# Designing a nanobody against a Bacillota ATP-binding protein

Our target is an ATP-binding protein from Bacillota.

Target sequence: MMICEVDDFRALKAALERMCAALERDAVPENAVFDCKLVASELLSNALRYGGGHAAFAAEKQGGEVVIRVRCANNFRPPDRVECSAVDAECGRGLFLVDALSASRTYSEEDGICVIVRIF

Starting nanobody, numbered sequentially along its chain: QVQLQESGGGLVQTGGSLRLSCKASGRGFSKLNMAWSRQAPGKQREFVASINRSGSSTYYSGSVKGRFTVSRDNAKETVYLQMNDLKPEDSAVYYCAASTMDILTDDLELYDYWGRGTQVTVSS

Modelled complex:
């Protein structure tokens, strides 16, 4: 399991590199690693822009899935559903892309946003 | 994963124009922020221009602002750099770059994917 804190875009890039390296070590296929990179990038970018400028980030392969968790500094709660053409909620644009690439997305106060990406 | 291939470089006279293209292959082009950079012999690589995923926002280095225009066509998976009023100091290898991060930036370290480059030579 990879865990770190992210408070700027340099740290974000480093976190993505660590996640990708860990997933590659766990033999996650390249396309799934790239999908995870896009998902994590969107969640962490949202956290930096709209979630108080700081995030706790974790990623782990669990069987046929990758579990990605992002917990923001503030009590930001993402919308449950976001439409592709909805541009009035800036943080929701990234979540539409996340939902398109993932099997599920959930939220809790304890764990923040949790996204499942299937490896297949 | 993402592979980038530049084209359109060549020899042009001072004051002339040239259009560079960067074709992407792989998945997710429409989800990538794109940039152009350049490197002249003996110099450090420098930022030229960047464009966000939708093409709605652009950012330019001061040395090219007003002369260069970055654009993209997501249906063709291609980003462009239109270079007008070229000067000898614009001579360099031009590189296309991409980032998965949703940020419009001149920090080249934030770009993950890079092309092989295309040479632009501006004669006096």

The structures and binding effects here are all computed rather than measured, so they may be mistaken.

## The two ends of CDR3

We begin with Y113H, at the end of the binder's CDR3, and predicted engagement with the target fades. Tyr113 rests against the target's Phe34 and hydrogen bonds to its Lys37, whereas histidine only grazes Lys37. The smaller ring probably cannot reach both partners. The starting design remains our parent sequence, the one we build on.

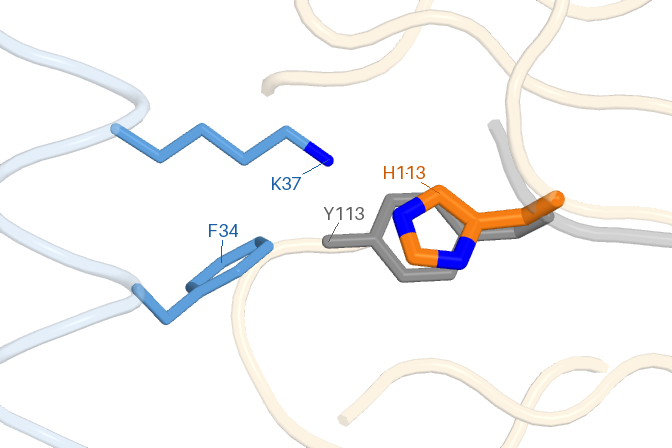
Y113H beside target Phe34 and Lys37, with the old side chain in gray, the new one in orange and target residues in blue. Dashes in these pictures mark polar contacts in a single prediction; some don't hold up in repeat predictions, and the text doesn't count them.

Now take M101I, early in CDR3. In terms of predicted binding, it makes the nanobody superior to the parent sequence. Methionine lies against the target's Leu12 and Lys13. Isoleucine keeps both and adds Phe9, although a backbone hydrogen bond to target Ser41 disappears. A branched, less flexible side chain may fit this nonpolar patch more snugly. We carry M101I forward.

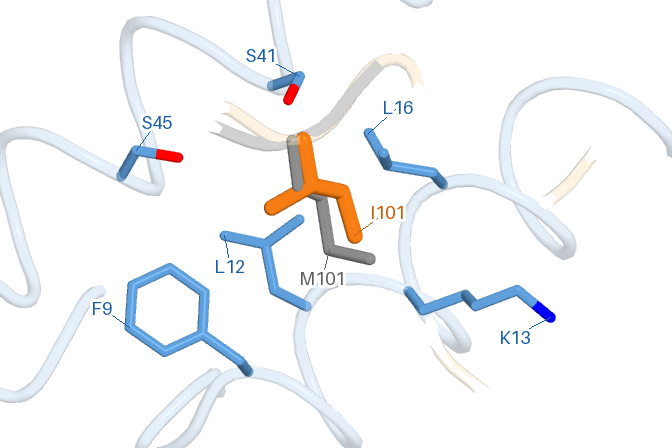
M101I among target Phe9, Leu12, Lys13 and Ser41.

At the same position, the computed effect of I101K is greatly reduced engagement. The variant cannot be placed reliably on the target, so we have no new contacts to inspect. A reasonable inference is that a charge is costly where isoleucine meets target Phe9 and Leu12, especially beside the positive Lys13. We keep Ile101.

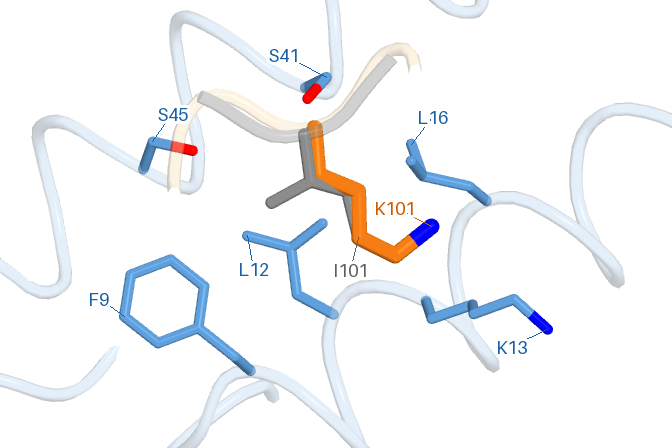
I101K laid onto the parent's pose, near target Phe9, Leu12 and Lys13.

With Y111F, late in CDR3, the nanobody is expected to bind about as before. Either ring only brushes the target's Lys13, so the tyrosine hydroxyl appears to contribute little to the interface. The parent sequence keeps Tyr111.

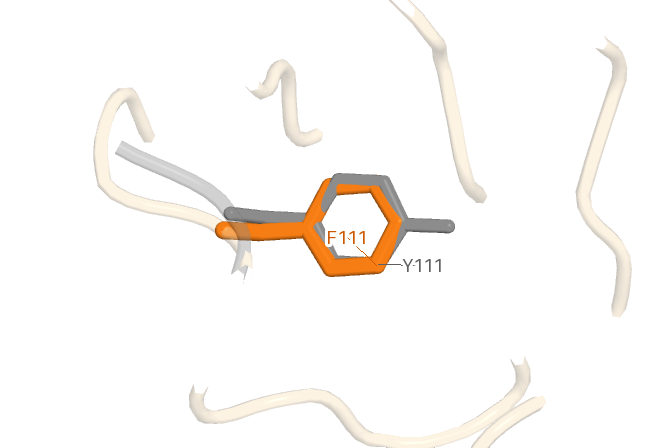
Y111F, with no target residue near enough to be drawn.

## CDR1 and CDR3 against the target's helices

Over in CDR1, the K31R variant's modelled engagement remains steady. Lysine and arginine both lie against the target's Leu38 and Leu97. We have exchanged one long, positive side chain for another with the same neighbours, which plausibly explains the tie. The substitution is not kept.

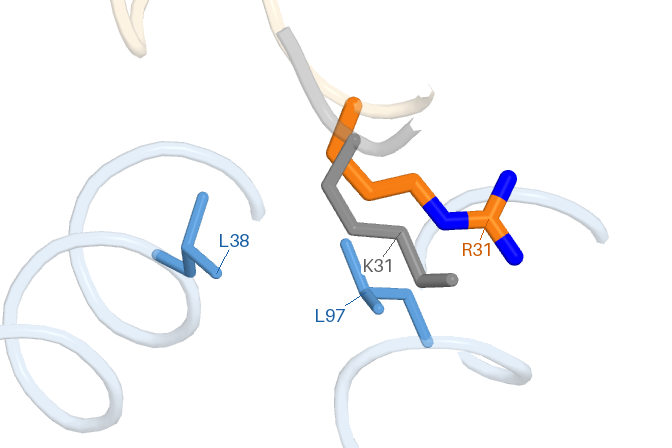
K31R beside target Leu38 and Leu97.

Back in CDR3, E109W is predicted to leave the binder on par with the parent sequence. Glutamate leans on the target's Arg10 and forms a salt bridge with it. Tryptophan gives up that bridge but touches both Arg10 and Lys13, and the backbone hydrogen bond to Lys13 survives. Meanwhile, the binder's Leu110 loses its contact with Lys13. The gains and losses may simply cancel, and Glu109 stays.

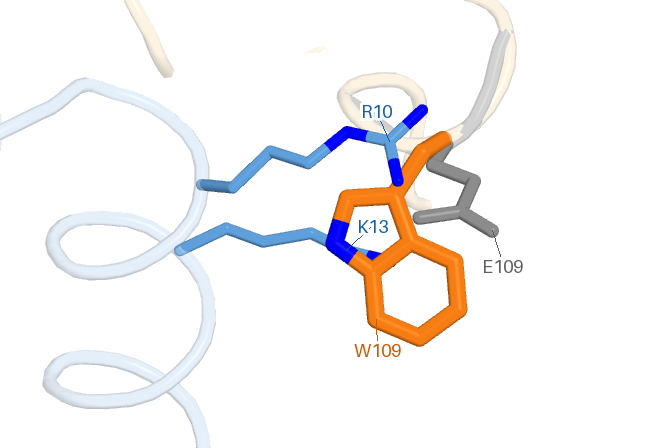
E109W beside target Arg10 and Lys13.

Next comes T100I, also in CDR3, and its computed effect is improved engagement. Both residues nestle against target Phe34, Lys37 and Leu38, with a backbone hydrogen bond to Ser41. Elsewhere, the binder's Arg27 gains a hydrogen bond to the backbone of target Asn31, while the binder's Tyr113 loses touch with Phe34.

Since position 100 keeps the same partners, contacts alone do not settle the reason. Isoleucine retains threonine's branching but replaces its hydroxyl with hydrocarbon, which probably suits the largely nonpolar surroundings. T100I joins M101I in the parent sequence.

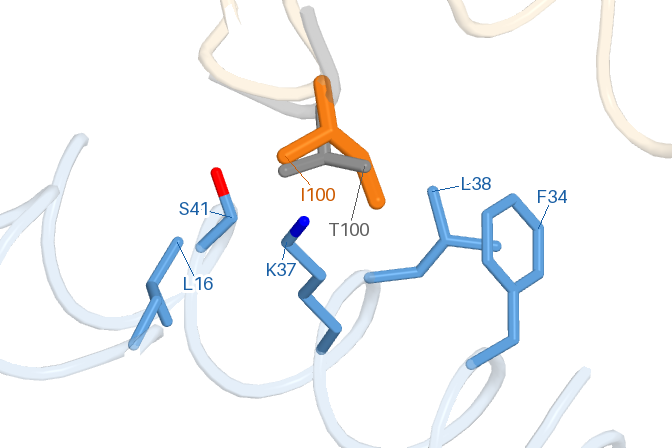
T100I among target Phe34, Lys37, Leu38 and Ser41.

## CDR3 around the target's Phe9, Arg10 and Arg49

With I101N, the nanobody is expected to bind far less readily. Asparagine still touches target Phe9 and makes a hydrogen bond to Ser41, but it lets go of Leu12 and Lys13. The binder shifts elsewhere too: Ile100 trades target Phe34 for Ser41, Lys31 leaves target Leu38, and Glu109 loses its backbone hydrogen bond to target Lys13. Taken with the lysine variant, this suggests that position 101 needs nonpolar bulk, which a hydrogen bond cannot replace. Ile101 stays.

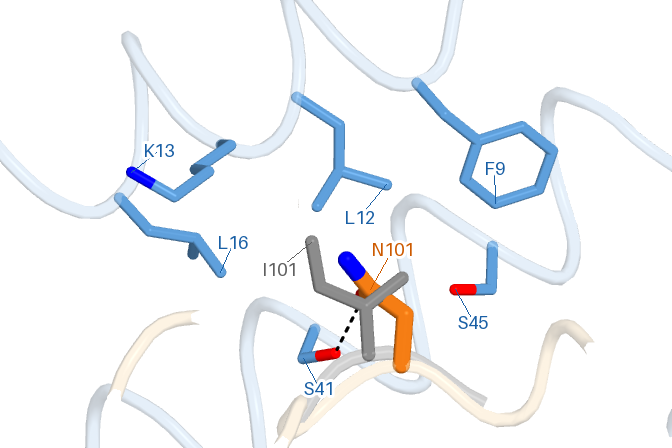
I101N among target Phe9, Leu12, Lys13 and Ser41.

Two residues along, the I103L variant's predicted engagement holds about level. Isoleucine and leucine both sit against the target's Phe9, and its ring seems to accept either arrangement of the same hydrocarbon bulk. We retain Ile103.

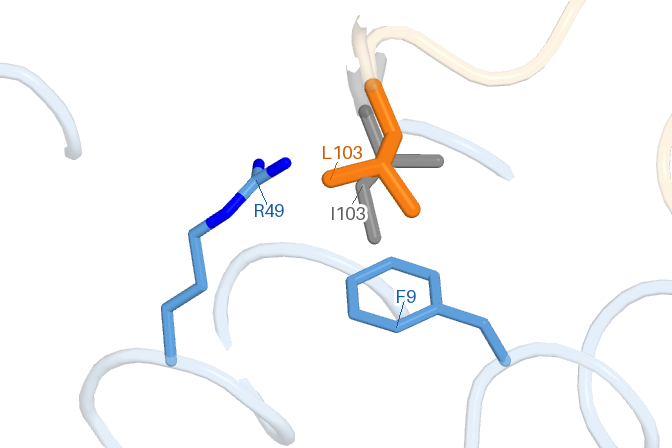
I103L near target Phe9 and Arg49.

What about L110E? For modelled binding, it makes the nanobody far inferior to the parent sequence. Leu110 lies across target Phe9, Arg10 and Lys13, while the glutamate variant yields no trustworthy bound arrangement. You might expect an acid to welcome two positive neighbours, but arginine and lysine also have long hydrocarbon stems. Leucine probably uses those stems and the phenylalanine ring as one greasy surface. We keep Leu110.

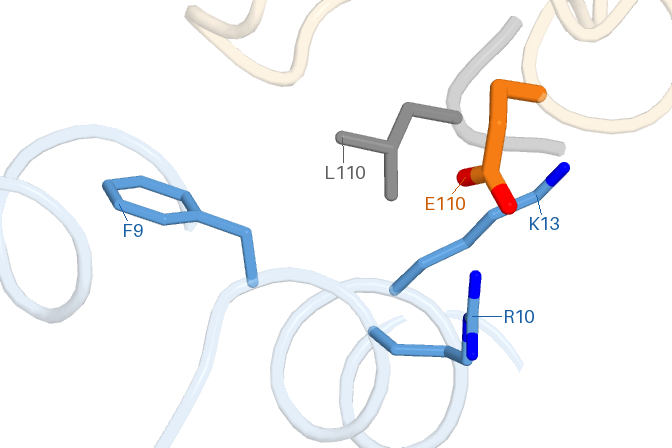
L110E with target Phe9, Arg10 and Lys13.

We turn to D102Q, whose predicted effect is reduced engagement. Asp102 makes a backbone hydrogen bond to target Arg49 and sits near the like-charged Glu42. Glutamine keeps the bond and removes that apparent repulsion, but other contacts change. The binder's Ile100 gains target Leu16 and Ser41 while losing Phe34, its Lys31 loses target Leu38, and its Asp112 loses a salt bridge to target Lys37. The longer side chain may disturb how the loop sits, and we stay with aspartate.

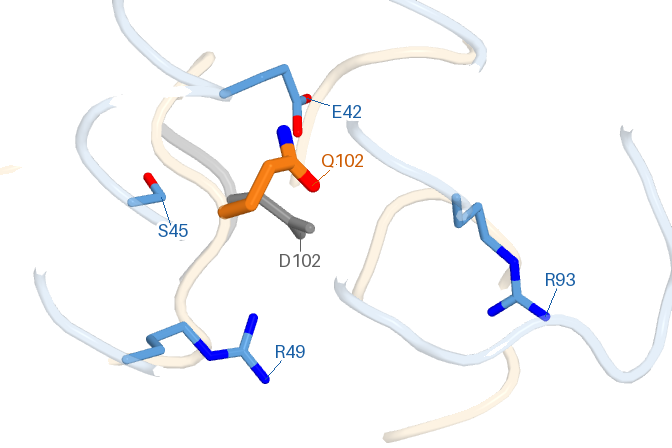
D102Q near target Glu42, Ser45, Arg49 and Arg93.

Carrying D107K, the nanobody is expected to bind less readily. Asp107 forms a salt bridge with the target's Arg10, whereas lysine hardly reaches that residue. Reversing the charge removes an attraction and puts two positive groups in the same neighbourhood, which likely accounts for the decline. Asp107 remains.

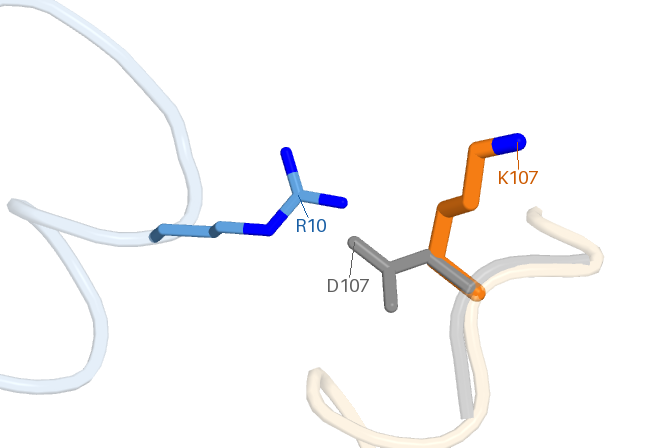
D107K beside target Arg10.

The I103M variant's computed engagement weakens. Methionine touches target Phe9 just as isoleucine does, so the contacts do not explain the difference. Given that leucine is tolerated, perhaps a flexible, unbranched chain costs more to hold in place. The parent sequence is unchanged.

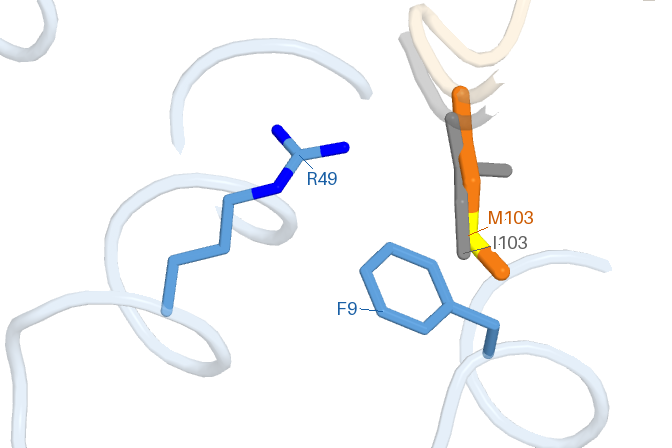
I103M near target Phe9 and Arg49.

## CDR1 at the target's Leu38 and Leu97

In terms of predicted binding, K31L lifts the nanobody above the parent sequence. Leucine meets the same target residues as lysine, Leu38 and Leu97, and over in CDR3 the binder's Asp112 gains a salt bridge to target Lys13. Recall that arginine makes little difference here. Both charged residues presumably offer these leucines only their stems, while leucine supplies a nonpolar surface with no charge to keep hydrated. The new salt bridge may help as well. We carry K31L forward with T100I and M101I.

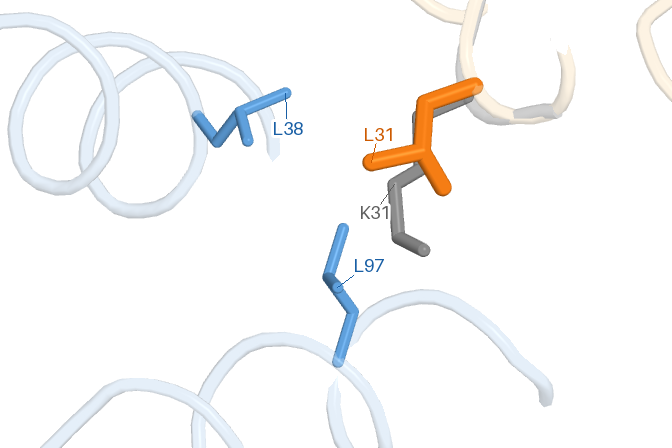
K31L beside target Leu38 and Leu97.

## CDR3 positions 102 and 103

For D102R, the modelled effect is reduced engagement. Arginine replaces aspartate's like-charge encounter with target Glu42 by a salt bridge, and it preserves the backbone hydrogen bond to Arg49. That looks attractive, so the contacts cannot account for the outcome. As with glutamine, the extra length may be hard to accommodate. We keep Asp102.

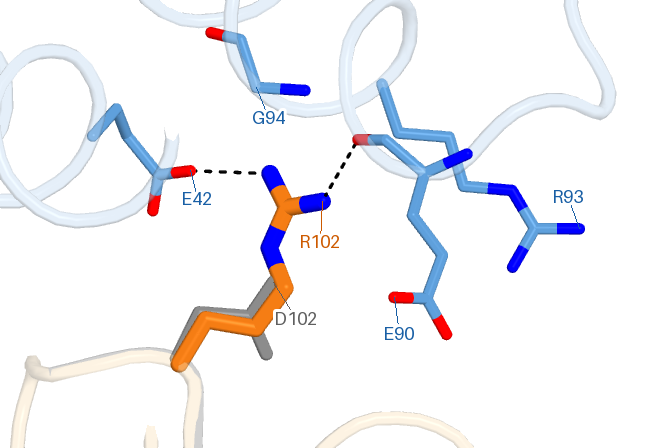
D102R near target Glu42, Glu90, Arg93 and Gly94.

With D102N, the nanobody is predicted to bind much as before. Asparagine sheds the negative charge near target Glu42, keeps the backbone hydrogen bond to Arg49 and adds a hydrogen bond to Glu90. It is also about the size of aspartate, so these variants together suggest that length matters more than charge here. The substitution is not adopted.

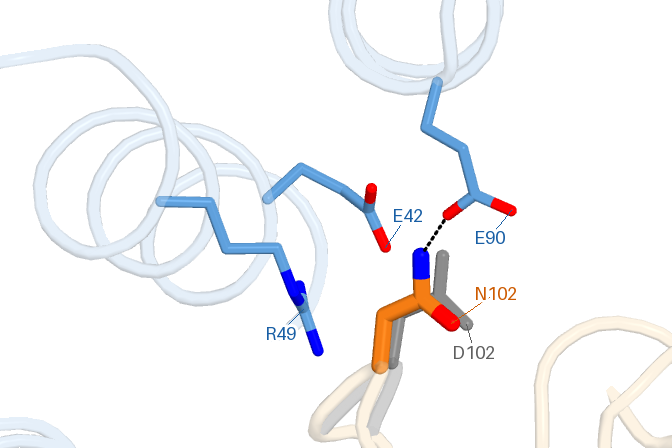
D102N near target Glu42, Arg49 and Glu90.

The I103V variant's computed engagement remains steady. Valine, though smaller than isoleucine, still reaches target Phe9, and the binder's framework residue Gln1 picks up a contact with target Glu30. The result fits the idea that several branched hydrocarbons can serve at position 103. Isoleucine stays.

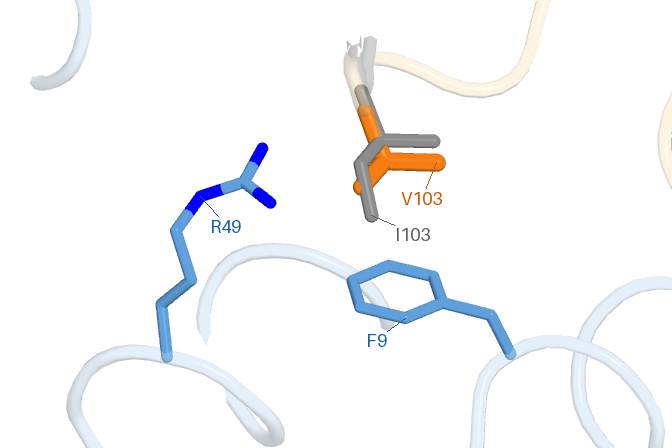
I103V near target Phe9 and Arg49.

## The whole interface

The best design combines K31L, T100I and M101I. It is predicted to bind far better than the starting nanobody, with moderate confidence in its modelled interface.

Final sequence: QVQLQESGGGLVQTGGSLRLSCKASGRGFSLLNMAWSRQAPGKQREFVASINRSGSSTYYSGSVKGRFTVSRDNAKETVYLQMNDLKPEDSAVYYCAASIIDILTDDLELYDYWGRGTQVTVSS

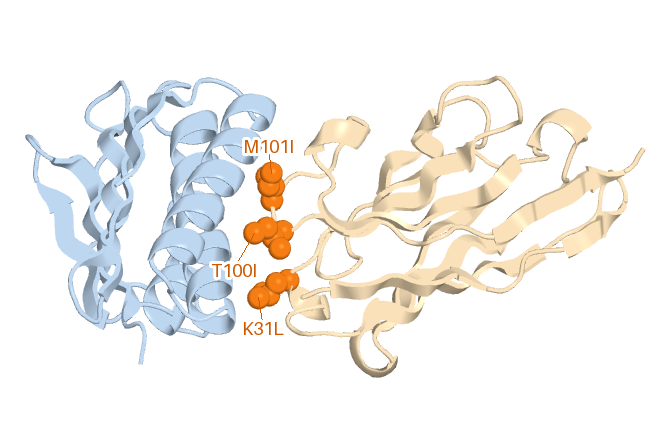
The final complex, with the target in pale blue, the binder in pale orange and the K31L, T100I and M101I side chains as orange spheres.

So what does this target want? The predictions favor branched, nonpolar side chains against its helices. The binder's Leu31 meets target Leu38 and Leu97, and its Ile100 meets Phe34, Lys37 and Leu38. Its Ile101 and Leu110 cover the patch around target Phe9 and Lys13. At binder position 103, isoleucine, leucine and valine fare alike, and methionine fares worse.

Around that core, the predictions favor keeping the binder's Asp107 opposite target Arg10, its Tyr113 within reach of target Lys37, and a short aspartate or asparagine at position 102. Binder positions 109 and 111 each tolerate the one substitution tried. The binder's Arg27, Arg53 and Asp112 also form modelled salt bridges, though no variant tests their importance.

The predictions argue against long side chains at 102, a positive charge at 107 and, above all, lysine or asparagine at 101 and glutamate at 110. At those last two positions they favor keeping the nonpolar surface, even when a hydrogen bond or an opposite charge is on offer.